# An Antibody Fv at the Helical Face of a DUF2470 Protein

The target is a DUF2470 domain-containing protein from Mortierellaceae, possibly represented here by a single domain. The binder is an antibody Fv with heavy (HC) and light (LC) chains.

Target sequence: MQRRAQKQKDPIAEYSARLCEYINSQPAVALSYARYFGEYSTATKATVTSIDQNGFDIVCHDQGEEHEVRVAFSYSLHAVSQARDELLSLAKEAETALRGSDPQSQPIGDITGSGCADDAGDAAGISGDLP

Starting design: VH: QVQLQESGAELVRPGASVKLSCKASGYIFTDYSMNWVKQRPGQGLEWIGNINMSDGSTNYNQKFKDKATLTVDKSSNTAYIQLSSPTSEDSAVYYCTRFFVDVSYWGQGTTLTVSA VL: DIQLTQSPALMSASPGEKVTMTCSASSSVSYIYWYQQKPRSSPKPWIYLTKLLESGVPARFSGSGSGTSYSLTISSMEAEDAATYYCQQDKSGRYTFGGGTKLELK

Co-folded model of the target and the binder:
């Protein structure tokens, strides 16, 4: 019996390293994914480690420990353009939720478990957001 | 939705410092770097550098590191490029642009004229 | 920094003709990006990651290449394709653009 050599290749996985590089060049975006979707609201660093047609993986640092987070896309992607759209849409969702509906507004101090928290102040986030 | 609104055309004397602005809207600007690109009349595009909108750190094209200074004002969602000691070689259109995951948005461009 | 050399600097094509323009890098890059620019407009993203079309770009456009040699091809020229095309690379977080290829309708 001959097994098929393979199913249709994952068109996103071919570009995984490049897409991760772009997200990680914006550390505040990576951190937003971990804080919101991973529920690590006090995370101080996050790195996207792989992306495929179904979602992406994050390693984040929270309270001296390392955690793994998987964020699922809402559907199985068939093109890189859909990954770009999903990554942008999920970033907007996370950023908005962490700061409420006003991107100019920021909570003061610790947010008591609600999922909205001040950024830790990385290159792409709200660094130095203490008046 | 994403908009990058650049300041209006400038006419300056040689040597007079000039500062151009790019106001961002439609996204959380501190999450993304801002890039600046120069285009002289009838010529191609040159990347000047970028700035992290949250902490102000910069990365310059070596050609421009003694010419351009990139800054940010987080309270107004505005990035700036300052050109020191302008000459006629600095007469160009200056674009601001934002990249994320290979998606780019461009401002409309600011024409700078350095008159003799 | 990596230099990108576009060739030819200027070309003309009649409607229906196949158009090919090139972008050569001074050292190996992983990906090339293409922009279309019409007079009095900012550059528009056109092709990303060497071969993927931006949204709204007609299927007659294609990109190819690897290493130091890249190309943009239009399978059948249309009047609206007359523009200047720029290639770009961003290896090591440093961006460079080619000098451009101006494509005119003959």
């Amino acid at each position: 019996m001959q097994r098929r050599a393979q199913k249709q290749k994952d068109p996103i996985a071919e570009y995984s390293a490049r897409l991760c590089e772009y997200i990680n060049s914006q550390p505040a975006v990576a951190l937003s994914y971990a804080r919101y979707f991973g529920e690590y609201s006090t995370a101080t660093k996050a790195t996207v480690t792989s992306i495929d047609q179904n979602g992406f993986d994050i390693v984040c640092h929270d309270q001296g420990e390392e955690h793994e987070v998987r964020v699922a896309f809402s559907y199985s992607l068939h093109a890189v353009s859909q990954a770009r759209d999903e990554l942008l849409s999920l970033a907007k969702e996370a950023e908005t939720a962490l700061r409420g509906s006003d991107p100019q507004s920021q909570p003061i101090g610790d947010i008591t478990g609600s999922g909205c928290a001040d950024d830790a102040g990385d290159a792409a986030g709200i660094s130095g957001d203490l008046p | 939705q994403v908009q990058l609104q650049e300041s209006g055309a400038e006419l300056v004397r040689p040597g007079a410092s000039v500062k151009l602005s790019c106001k961002a809207s439609g996204y959380i600007f501190t999450d993304y770097s801002m890039n600046w690109v120069k285009q002289r009349p009838g010529q191609g595009l040159e990347w000047i550098g970028n700035i992290n909108m949250s902490d102000g750190s910069t990365n310059y094209n070596q050609k421009f590191k003694d010419k351009a200074t990139l800054t940010v004002d987080k309270s107004s969602n505005t990035a700036y490029i300052q050109l020191s000691s302008p000459t006629s070689e600095d007469s160009a259109v200056y674009y601001c642009t934002r990249f994320f995951v290979d998606v780019s948005y461009w401002g409309q461009g600011t024409t700078l004229t350095v008159s003799a | 920094d990596i230099q990108l050399t576009q060739s030819p600097a200027l070309m003309s094509a009649s409607p229906g003709e196949k158009v090919t323009m090139t972008c050569s890098a001074s050292s190996s890059v992983s990906y090339i990006y293409w922009y279309q620019q019409k007079p009095r407009s900012s550059p528009k993203p056109w092709i990303y990651l060497t071969k993927l079309l931006e949204s709204g770009v007609p299927a007659r456009f294609s990109g190819s290449g690897s290493g130091t040699s890249y190309s943009l091809t239009i399978s059948s020229m249309e009047a609206e394709d007359a523009a200047t095309y720029y290639c770009q690379q961003d290896k090591s977080g440093r961006y460079t653009f080619g000098g451009g290829t101006k494509l005119e309708l003959k």

Numbering is sequential along each chain, and residues without an HC or LC label belong to the target. Every structure and outcome here is a computational prediction, with no assay behind it.

The starting design lies across a largely helical surface. Its CDR-H3 loop meets Tyr22, Ile23, Arg84, Leu87 and Leu88, while CDR-H1 reaches toward Glu95 and Arg99. The light chain covers Tyr15 and Val80 and forms salt bridges with Glu14, Arg18 and Arg84. Each mutant is built from and compared with the current lead, initially this design.

## 1. LC Tyr31 to His

LC Tyr31, in CDR-L1, rests against Tyr15 and Arg18. The modeled complex suggests that histidine here greatly loosens binding, and the swap is dropped. The mutant has no reliable placement on the target. Histidine's smaller, more polar ring may be a poor substitute for the broad tyrosine face against an aromatic ring and an arginine.

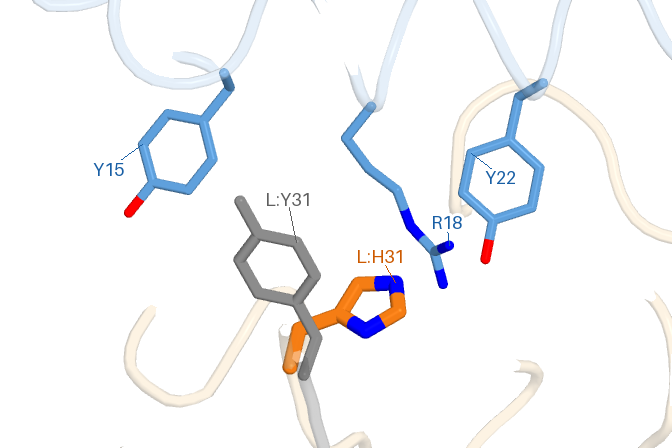
LC Tyr31 to His beside Tyr15, Arg18 and Tyr22, with the old side chain gray, the new one orange and target residues blue. Throughout, dashed lines are the polar contacts of just the one model drawn; the text counts only contacts that most of the models share.

## 2. HC Phe100 to Leu, LC Tyr31 to Val, LC Leu49 to Arg

HC Phe100, in CDR-H3, nestles among Ile23, Gln26, Val29 and Leu88. LC Tyr31 and LC Leu49, the latter in CDR-L2, both touch Tyr15. In this mutant the predicted interaction is much weaker, and the lead stands. No dependable complex emerges. Losing aromatic rings and adding a charge near Arg18 could each hurt, but their effects cannot be separated.

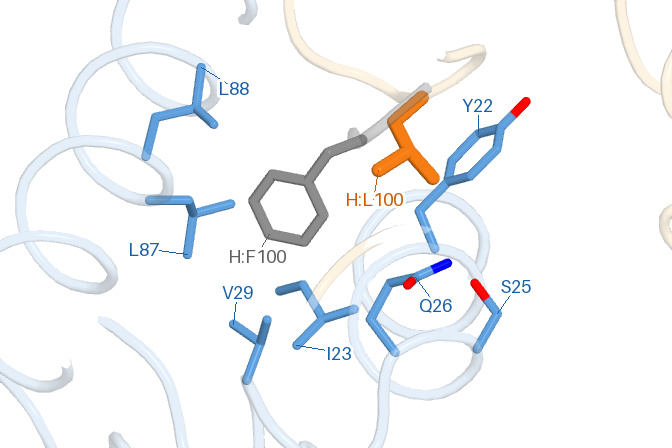
HC Phe100 to Leu, with Ile23, Gln26, Val29 and Leu88.

## 3. LC Leu52 to Lys

LC Leu52, in CDR-L2, lies against Tyr15 and Val80. With lysine, predicted affinity falls far below that of the lead, which is kept. The binding arrangement becomes uncertain. Leucine probably shields this nonpolar patch from water, a task ill suited to a side chain whose charged tip needs to stay solvated.

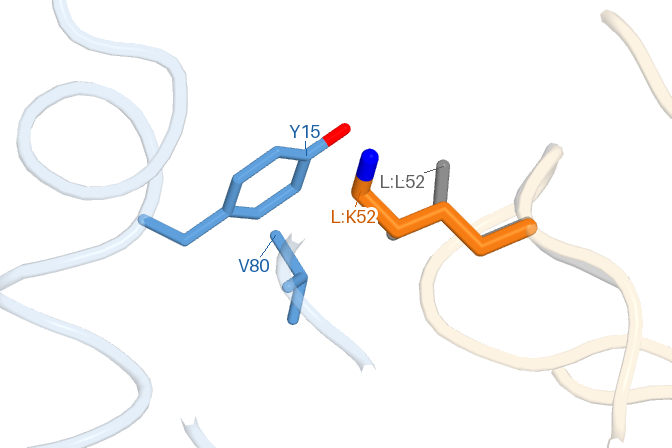
LC Leu52 to Lys, with Tyr15 and Val80.

## 4. HC Asp31 to Gln, LC Tyr31 to Ile, LC Lys51 to Ile

HC Asp31, in CDR-H1, touches Ala28 and sits close to the like charge of Glu95. LC Tyr31 covers Tyr15 and Arg18, and LC Lys51, in CDR-L2, pairs with Glu14. When all are swapped, binding should weaken, so none is kept.

The Fv adopts a different orientation. HC Gln31 retains Ala28, LC Ile31 moves to Glu21 and Tyr22, and LC Ile51 meets Tyr15. Any relief of charge repulsion seems outweighed, perhaps by the lost ring and salt bridge.

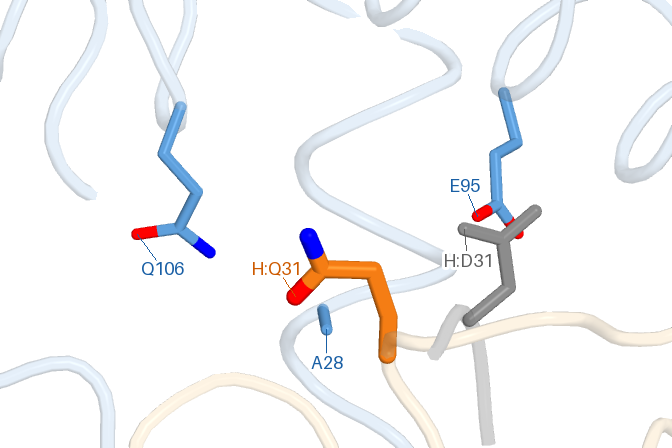
HC Asp31 to Gln, with Ala28, Glu95 and Gln106.

## 5. HC Ile28 to Thr

HC Ile28, in CDR-H1, leans on Glu95 and Arg99. The model suggests that threonine loosens binding, and isoleucine stays. In a shifted complex, threonine touches and hydrogen-bonds to Glu95 but loses Arg99. A hydrogen bond that competes with water may not repay the lost nonpolar contact along these long side chains.

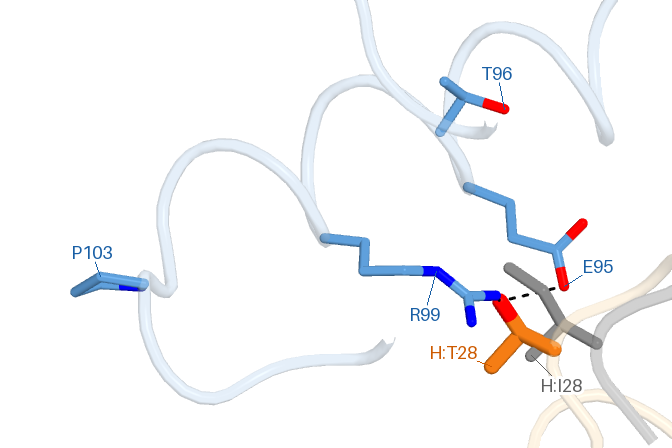
HC Ile28 to Thr, with Glu95, Thr96, Arg99 and Pro103.

## 6. HC Phe100 to Tyr

The ring of HC Phe100 contacts Ile23, Gln26, Val29 and Leu88, and this swap adds only a hydroxyl. The mutant's computed interaction is greatly weakened, leaving the lead unchanged. Its position on the target cannot be assigned with confidence. The mostly hydrophobic pocket may offer the hydroxyl neither room nor a suitable partner.

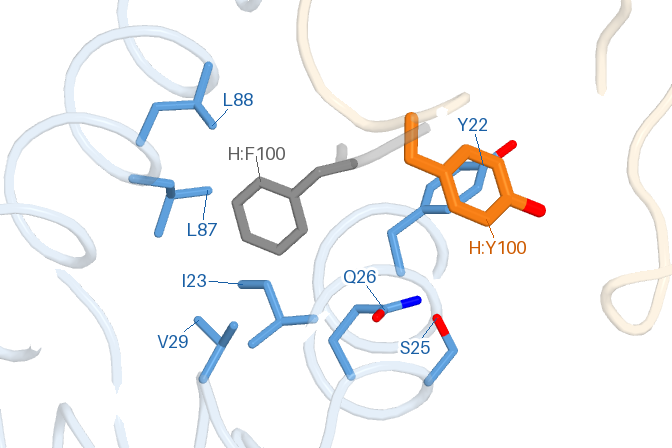
HC Phe100 to Tyr, with Ile23, Gln26, Val29 and Leu88.

## 7. HC Val101 to Ile

HC Val101, in CDR-H3, touches Arg84 and Leu87, and its backbone hydrogen-bonds to Arg84. With isoleucine, predicted affinity roughly matches the lead's, and the swap is not adopted. The Fv adjusts its position, keeping these contacts and reaching Ile23. The site appears to accept a larger aliphatic group, though this one brings no clear benefit.

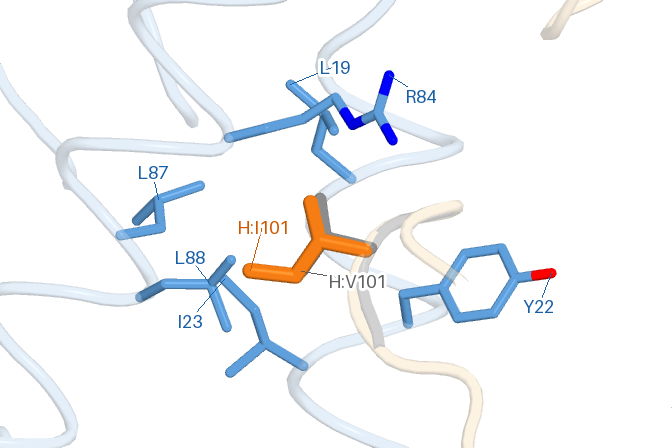
HC Val101 to Ile, with Ile23, Arg84, Leu87 and Leu88.

## 8. HC Val101 to Thr

Threonine keeps the branched shape that HC Val101 presents to Arg84 and Leu87, but trades a methyl for a hydroxyl. When it is introduced, binding should weaken sharply, so valine remains. The model finds no convincing fit. Since isoleucine is tolerated and threonine is close to valine in size, polarity is the likely problem.

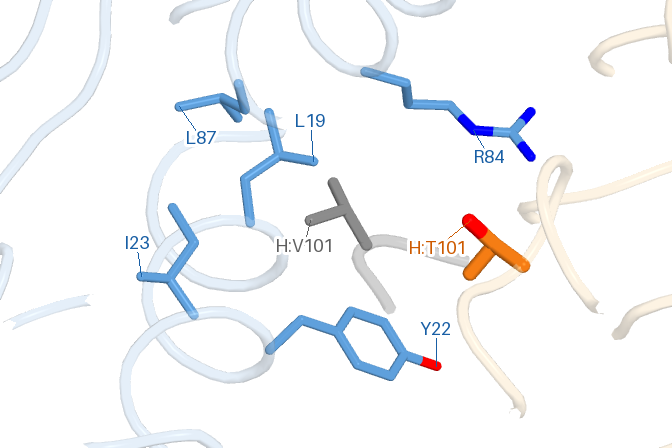
HC Val101 to Thr, with Leu19, Ile23, Arg84 and Leu87.

## 9. LC Leu49 to Phe

LC Leu49 touches Tyr15. The modeled complex suggests that phenylalanine leaves binding about the same, and the lead is retained. As the Fv resettles, the ring extends its contacts to Arg18, Leu19, Tyr22 and Val80, and HC Val101 gains Leu19. There seems to be room for a larger hydrophobe, but the contacts do not explain why it earns nothing.

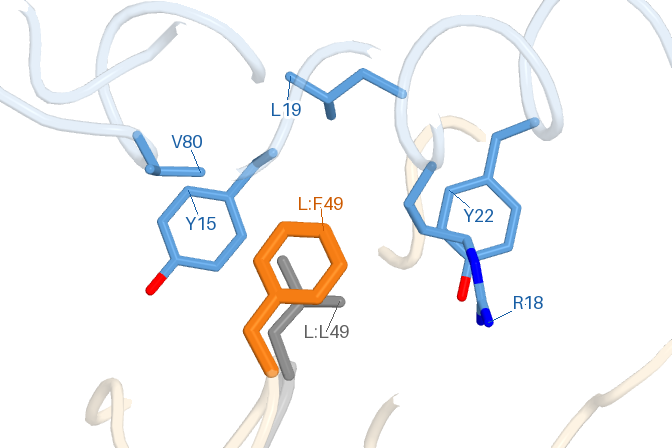
LC Leu49 to Phe, with Tyr15, Arg18, Leu19, Tyr22 and Val80.

## 10. LC Tyr48 to Asn

LC Tyr48, a framework residue, both lies against Arg84 and hydrogen-bonds to it. In the asparagine mutant the predicted interaction is far weaker, and the swap is discarded. No well-defined complex results. Asparagine can form hydrogen bonds, but probably lacks the reach and flat surface that tyrosine offers the arginine.

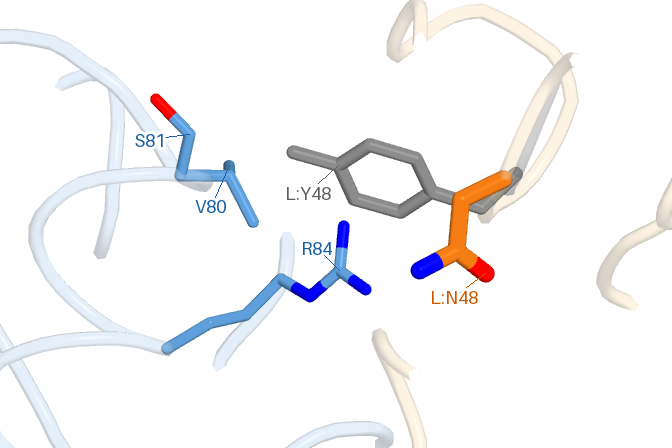
LC Tyr48 to Asn, with Val80, Ser81 and Arg84.

## 11. LC Tyr31 to Glu

This swap puts an acid where LC Tyr31 spans Tyr15 and Arg18. Computed affinity decreases, and tyrosine is kept. In the repositioned complex, glutamate touches Arg18 without forming a salt bridge and loses Tyr15. Its charge may suit the arginine, which could explain a milder loss than with histidine, but it apparently cannot replace the ring.

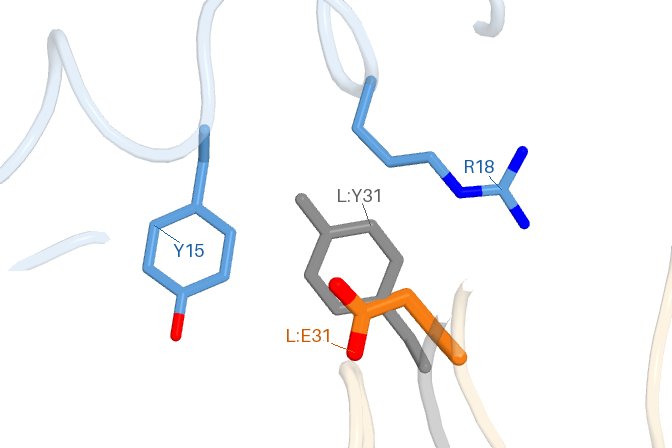
LC Tyr31 to Glu, with Tyr15 and Arg18.

## 12. HC Val101 to Leu, HC Asp102 to Lys, LC Ser30 to Gly

HC Val101 contacts Arg84 and Leu87. Its neighbor HC Asp102 touches and hydrogen-bonds to Tyr22, while its backbone bonds to Arg84. LC Ser30, in CDR-L1, has no consistent partner. When these swaps are applied, binding should strengthen, and the mutant becomes the current lead.

With the Fv shifted, HC Leu101 keeps the backbone bond to Arg84 and fits among Tyr22, Ile23, Leu87 and Leu88. HC Lys102 touches Tyr22 but makes neither of the aspartate's hydrogen bonds. LC Gly30 grazes Arg18, and LC Tyr33 loses its bond to that residue. Better hydrophobic filling is a plausible cause, although no swap is tested alone.

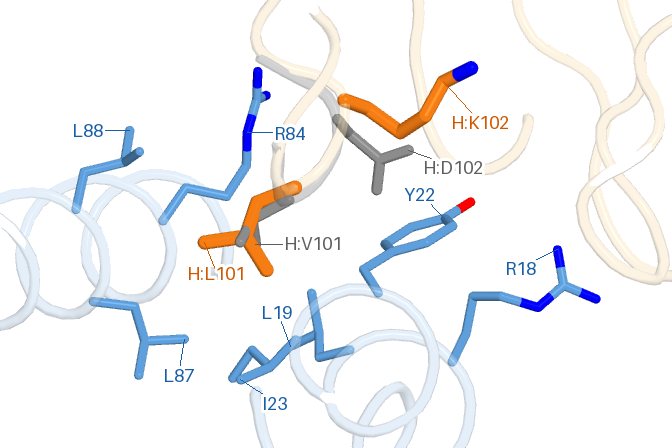
HC Val101 to Leu and HC Asp102 to Lys, with Tyr22, Ile23, Arg84, Leu87 and Leu88.

## 13. HC Ser54 to Asn, LC Leu49 to Val, LC Leu52 to Asn

HC Ser54, in CDR-H2, makes no regular contact. Both LC leucines touch Tyr15, and LC Leu52 also meets Val80. The model suggests that these swaps loosen binding severely, and they are set aside. The mutant lacks a trustworthy docking position. Reduced nonpolar cover for Tyr15 and Val80 would agree with mutant 3, though the blame cannot be apportioned.

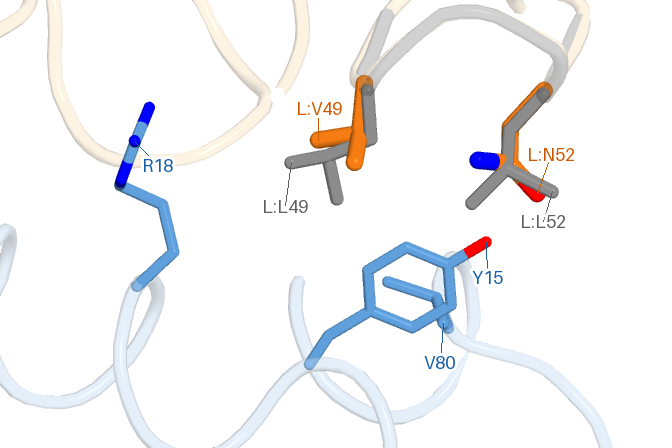
LC Leu49 to Val and LC Leu52 to Asn, with Tyr15, Arg18 and Val80.

## 14. HC Ile28 to Thr, HC Ser33 to Ile, HC Asn52 to Tyr

HC Ile28 rests on Glu95 and Arg99, and HC Ser33, in CDR-H1, makes a backbone hydrogen bond with Gln26. HC Asn52, in CDR-H2, only brushes Ser25 and Pro27. In this mutant the modeled interaction is much weaker, so the lead holds.

HC Thr28 scarcely reaches its partners, HC Ile33 touches Gln26 without the hydrogen bond, and HC Tyr52 bonds to the Ser25 backbone. Meanwhile HC Phe100 loses Gln26 and HC Leu101 loses Leu88. The added bulk may displace CDR-H3, compounding a threonine swap that was unfavorable alone.

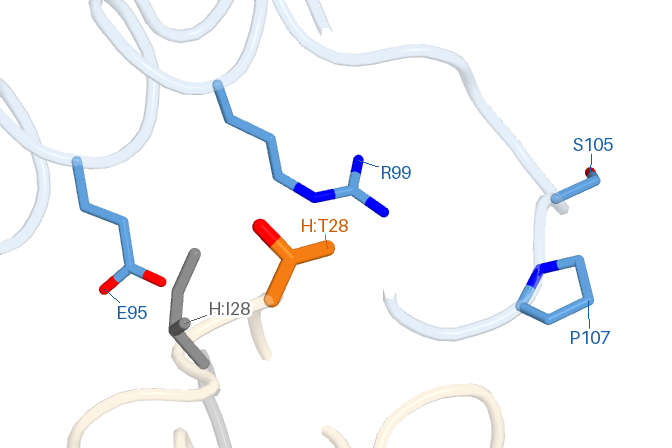
HC Ile28 to Thr, with Glu95, Arg99, Ser105 and Pro107.

## 15. LC Tyr31 to His

The swap of mutant 1 is now made in the current lead, where LC Tyr31 still covers Tyr15 and Arg18. Predicted affinity drops steeply, and tyrosine stays. Histidine retains Arg18 but not Tyr15, and as the Fv moves, HC Tyr32 loses Glu95. Spanning both partners appears to help seat the whole binder.

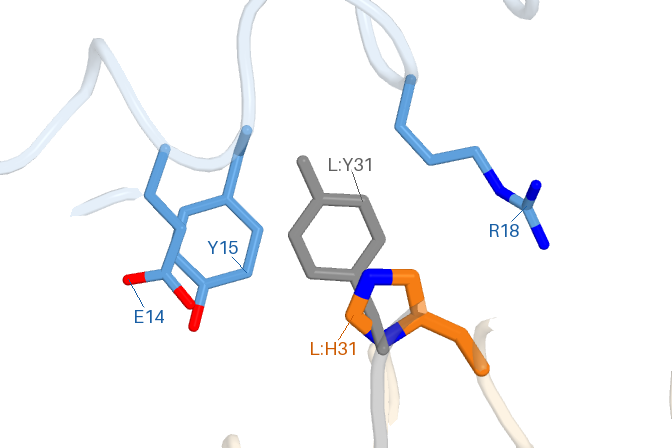
LC Tyr31 to His, with Glu14, Tyr15 and Arg18.

## 16. HC Lys102 to Ser

HC Lys102 lies against Tyr22. When serine replaces it, binding should strengthen greatly, and this mutant becomes the current lead. Serine itself only skims Tyr22 and Arg84, but the Fv settles so that HC Phe99 meets Tyr22, HC Ser54 meets Gln26 and HC Asp55 meets Pro27. Removing a long, positive side chain near Arg84 probably lets other residues approach. Serine is never compared directly with the original aspartate.

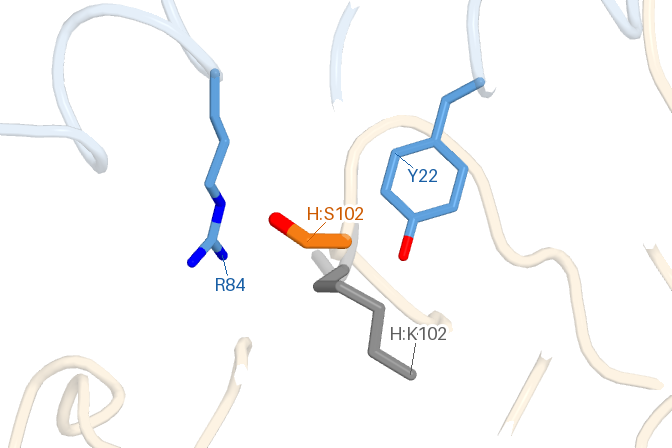
HC Lys102 to Ser, with Tyr22 and Arg84.

## 17. LC Leu49 to Gln, LC Leu52 to Asp, LC Glu54 to Gln

In CDR-L2, the leucines cover Tyr15 and Val80, while LC Glu54 forms a salt bridge with Arg84. The model suggests that these swaps greatly loosen binding, and none is carried forward. No credible arrangement is found. Polar groups on the nonpolar patch and a neutralized ion pair may both contribute.

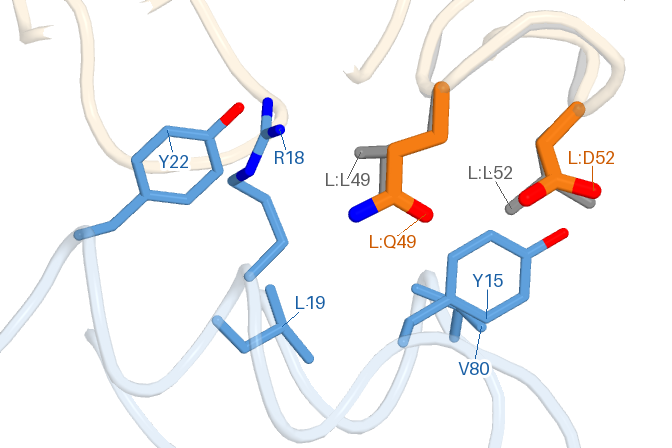
LC Leu49 to Gln and LC Leu52 to Asp, with Tyr15, Leu19 and Val80.

## What the target asks of a binder

The best design overall is mutant 16, which differs from the start by HC Val101 to Leu, HC Asp102 to Ser and LC Ser30 to Gly. It is predicted to bind far better than the starting design, with a confidently modeled interface.

Final design: VH: QVQLQESGAELVRPGASVKLSCKASGYIFTDYSMNWVKQRPGQGLEWIGNINMSDGSTNYNQKFKDKATLTVDKSSNTAYIQLSSPTSEDSAVYYCTRFFLSVSYWGQGTTLTVSA VL: DIQLTQSPALMSASPGEKVTMTCSASSSVGYIYWYQQKPRSSPKPWIYLTKLLESGVPARFSGSGSGTSYSLTISSMEAEDAATYYCQQDKSGRYTFGGGTKLELK

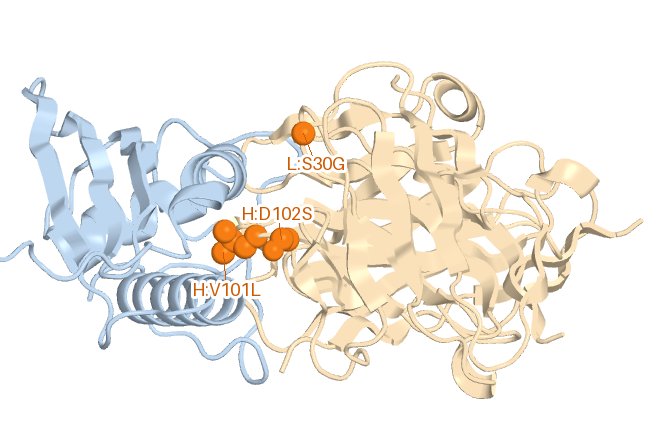
The final complex, with the target pale blue, the binder pale orange and side chains that differ from the start shown as orange spheres.

The predictions favor a hydrophobic CDR-H3 tip, with phenylalanine at HC 100 against Ile23, Val29 and Leu88, and leucine at HC 101 among Leu19, Tyr22, Ile23, Leu87 and Leu88. Leucine's individual contribution is unresolved. At HC 102, small, neutral serine is strongly preferred to lysine, and at HC 28 isoleucine is preferred to threonine.

On the light chain, they favor tyrosine at LC 31 across Tyr15 and Arg18, tyrosine at LC 48 against Arg84, leucine or phenylalanine at LC 49, and leucine at LC 52 over Tyr15 and Val80. The final model also retains salt bridges from LC Lys51 to Glu14, LC Glu54 to Arg84 and LC Asp90 to Arg18, though none is tested in isolation.

The changes to avoid, on these predictions, are hydroxyls at HC 100 or HC 101, polar or charged side chains on the Tyr15 and Val80 patch, and smaller replacements for the tyrosines at LC 31 and LC 48.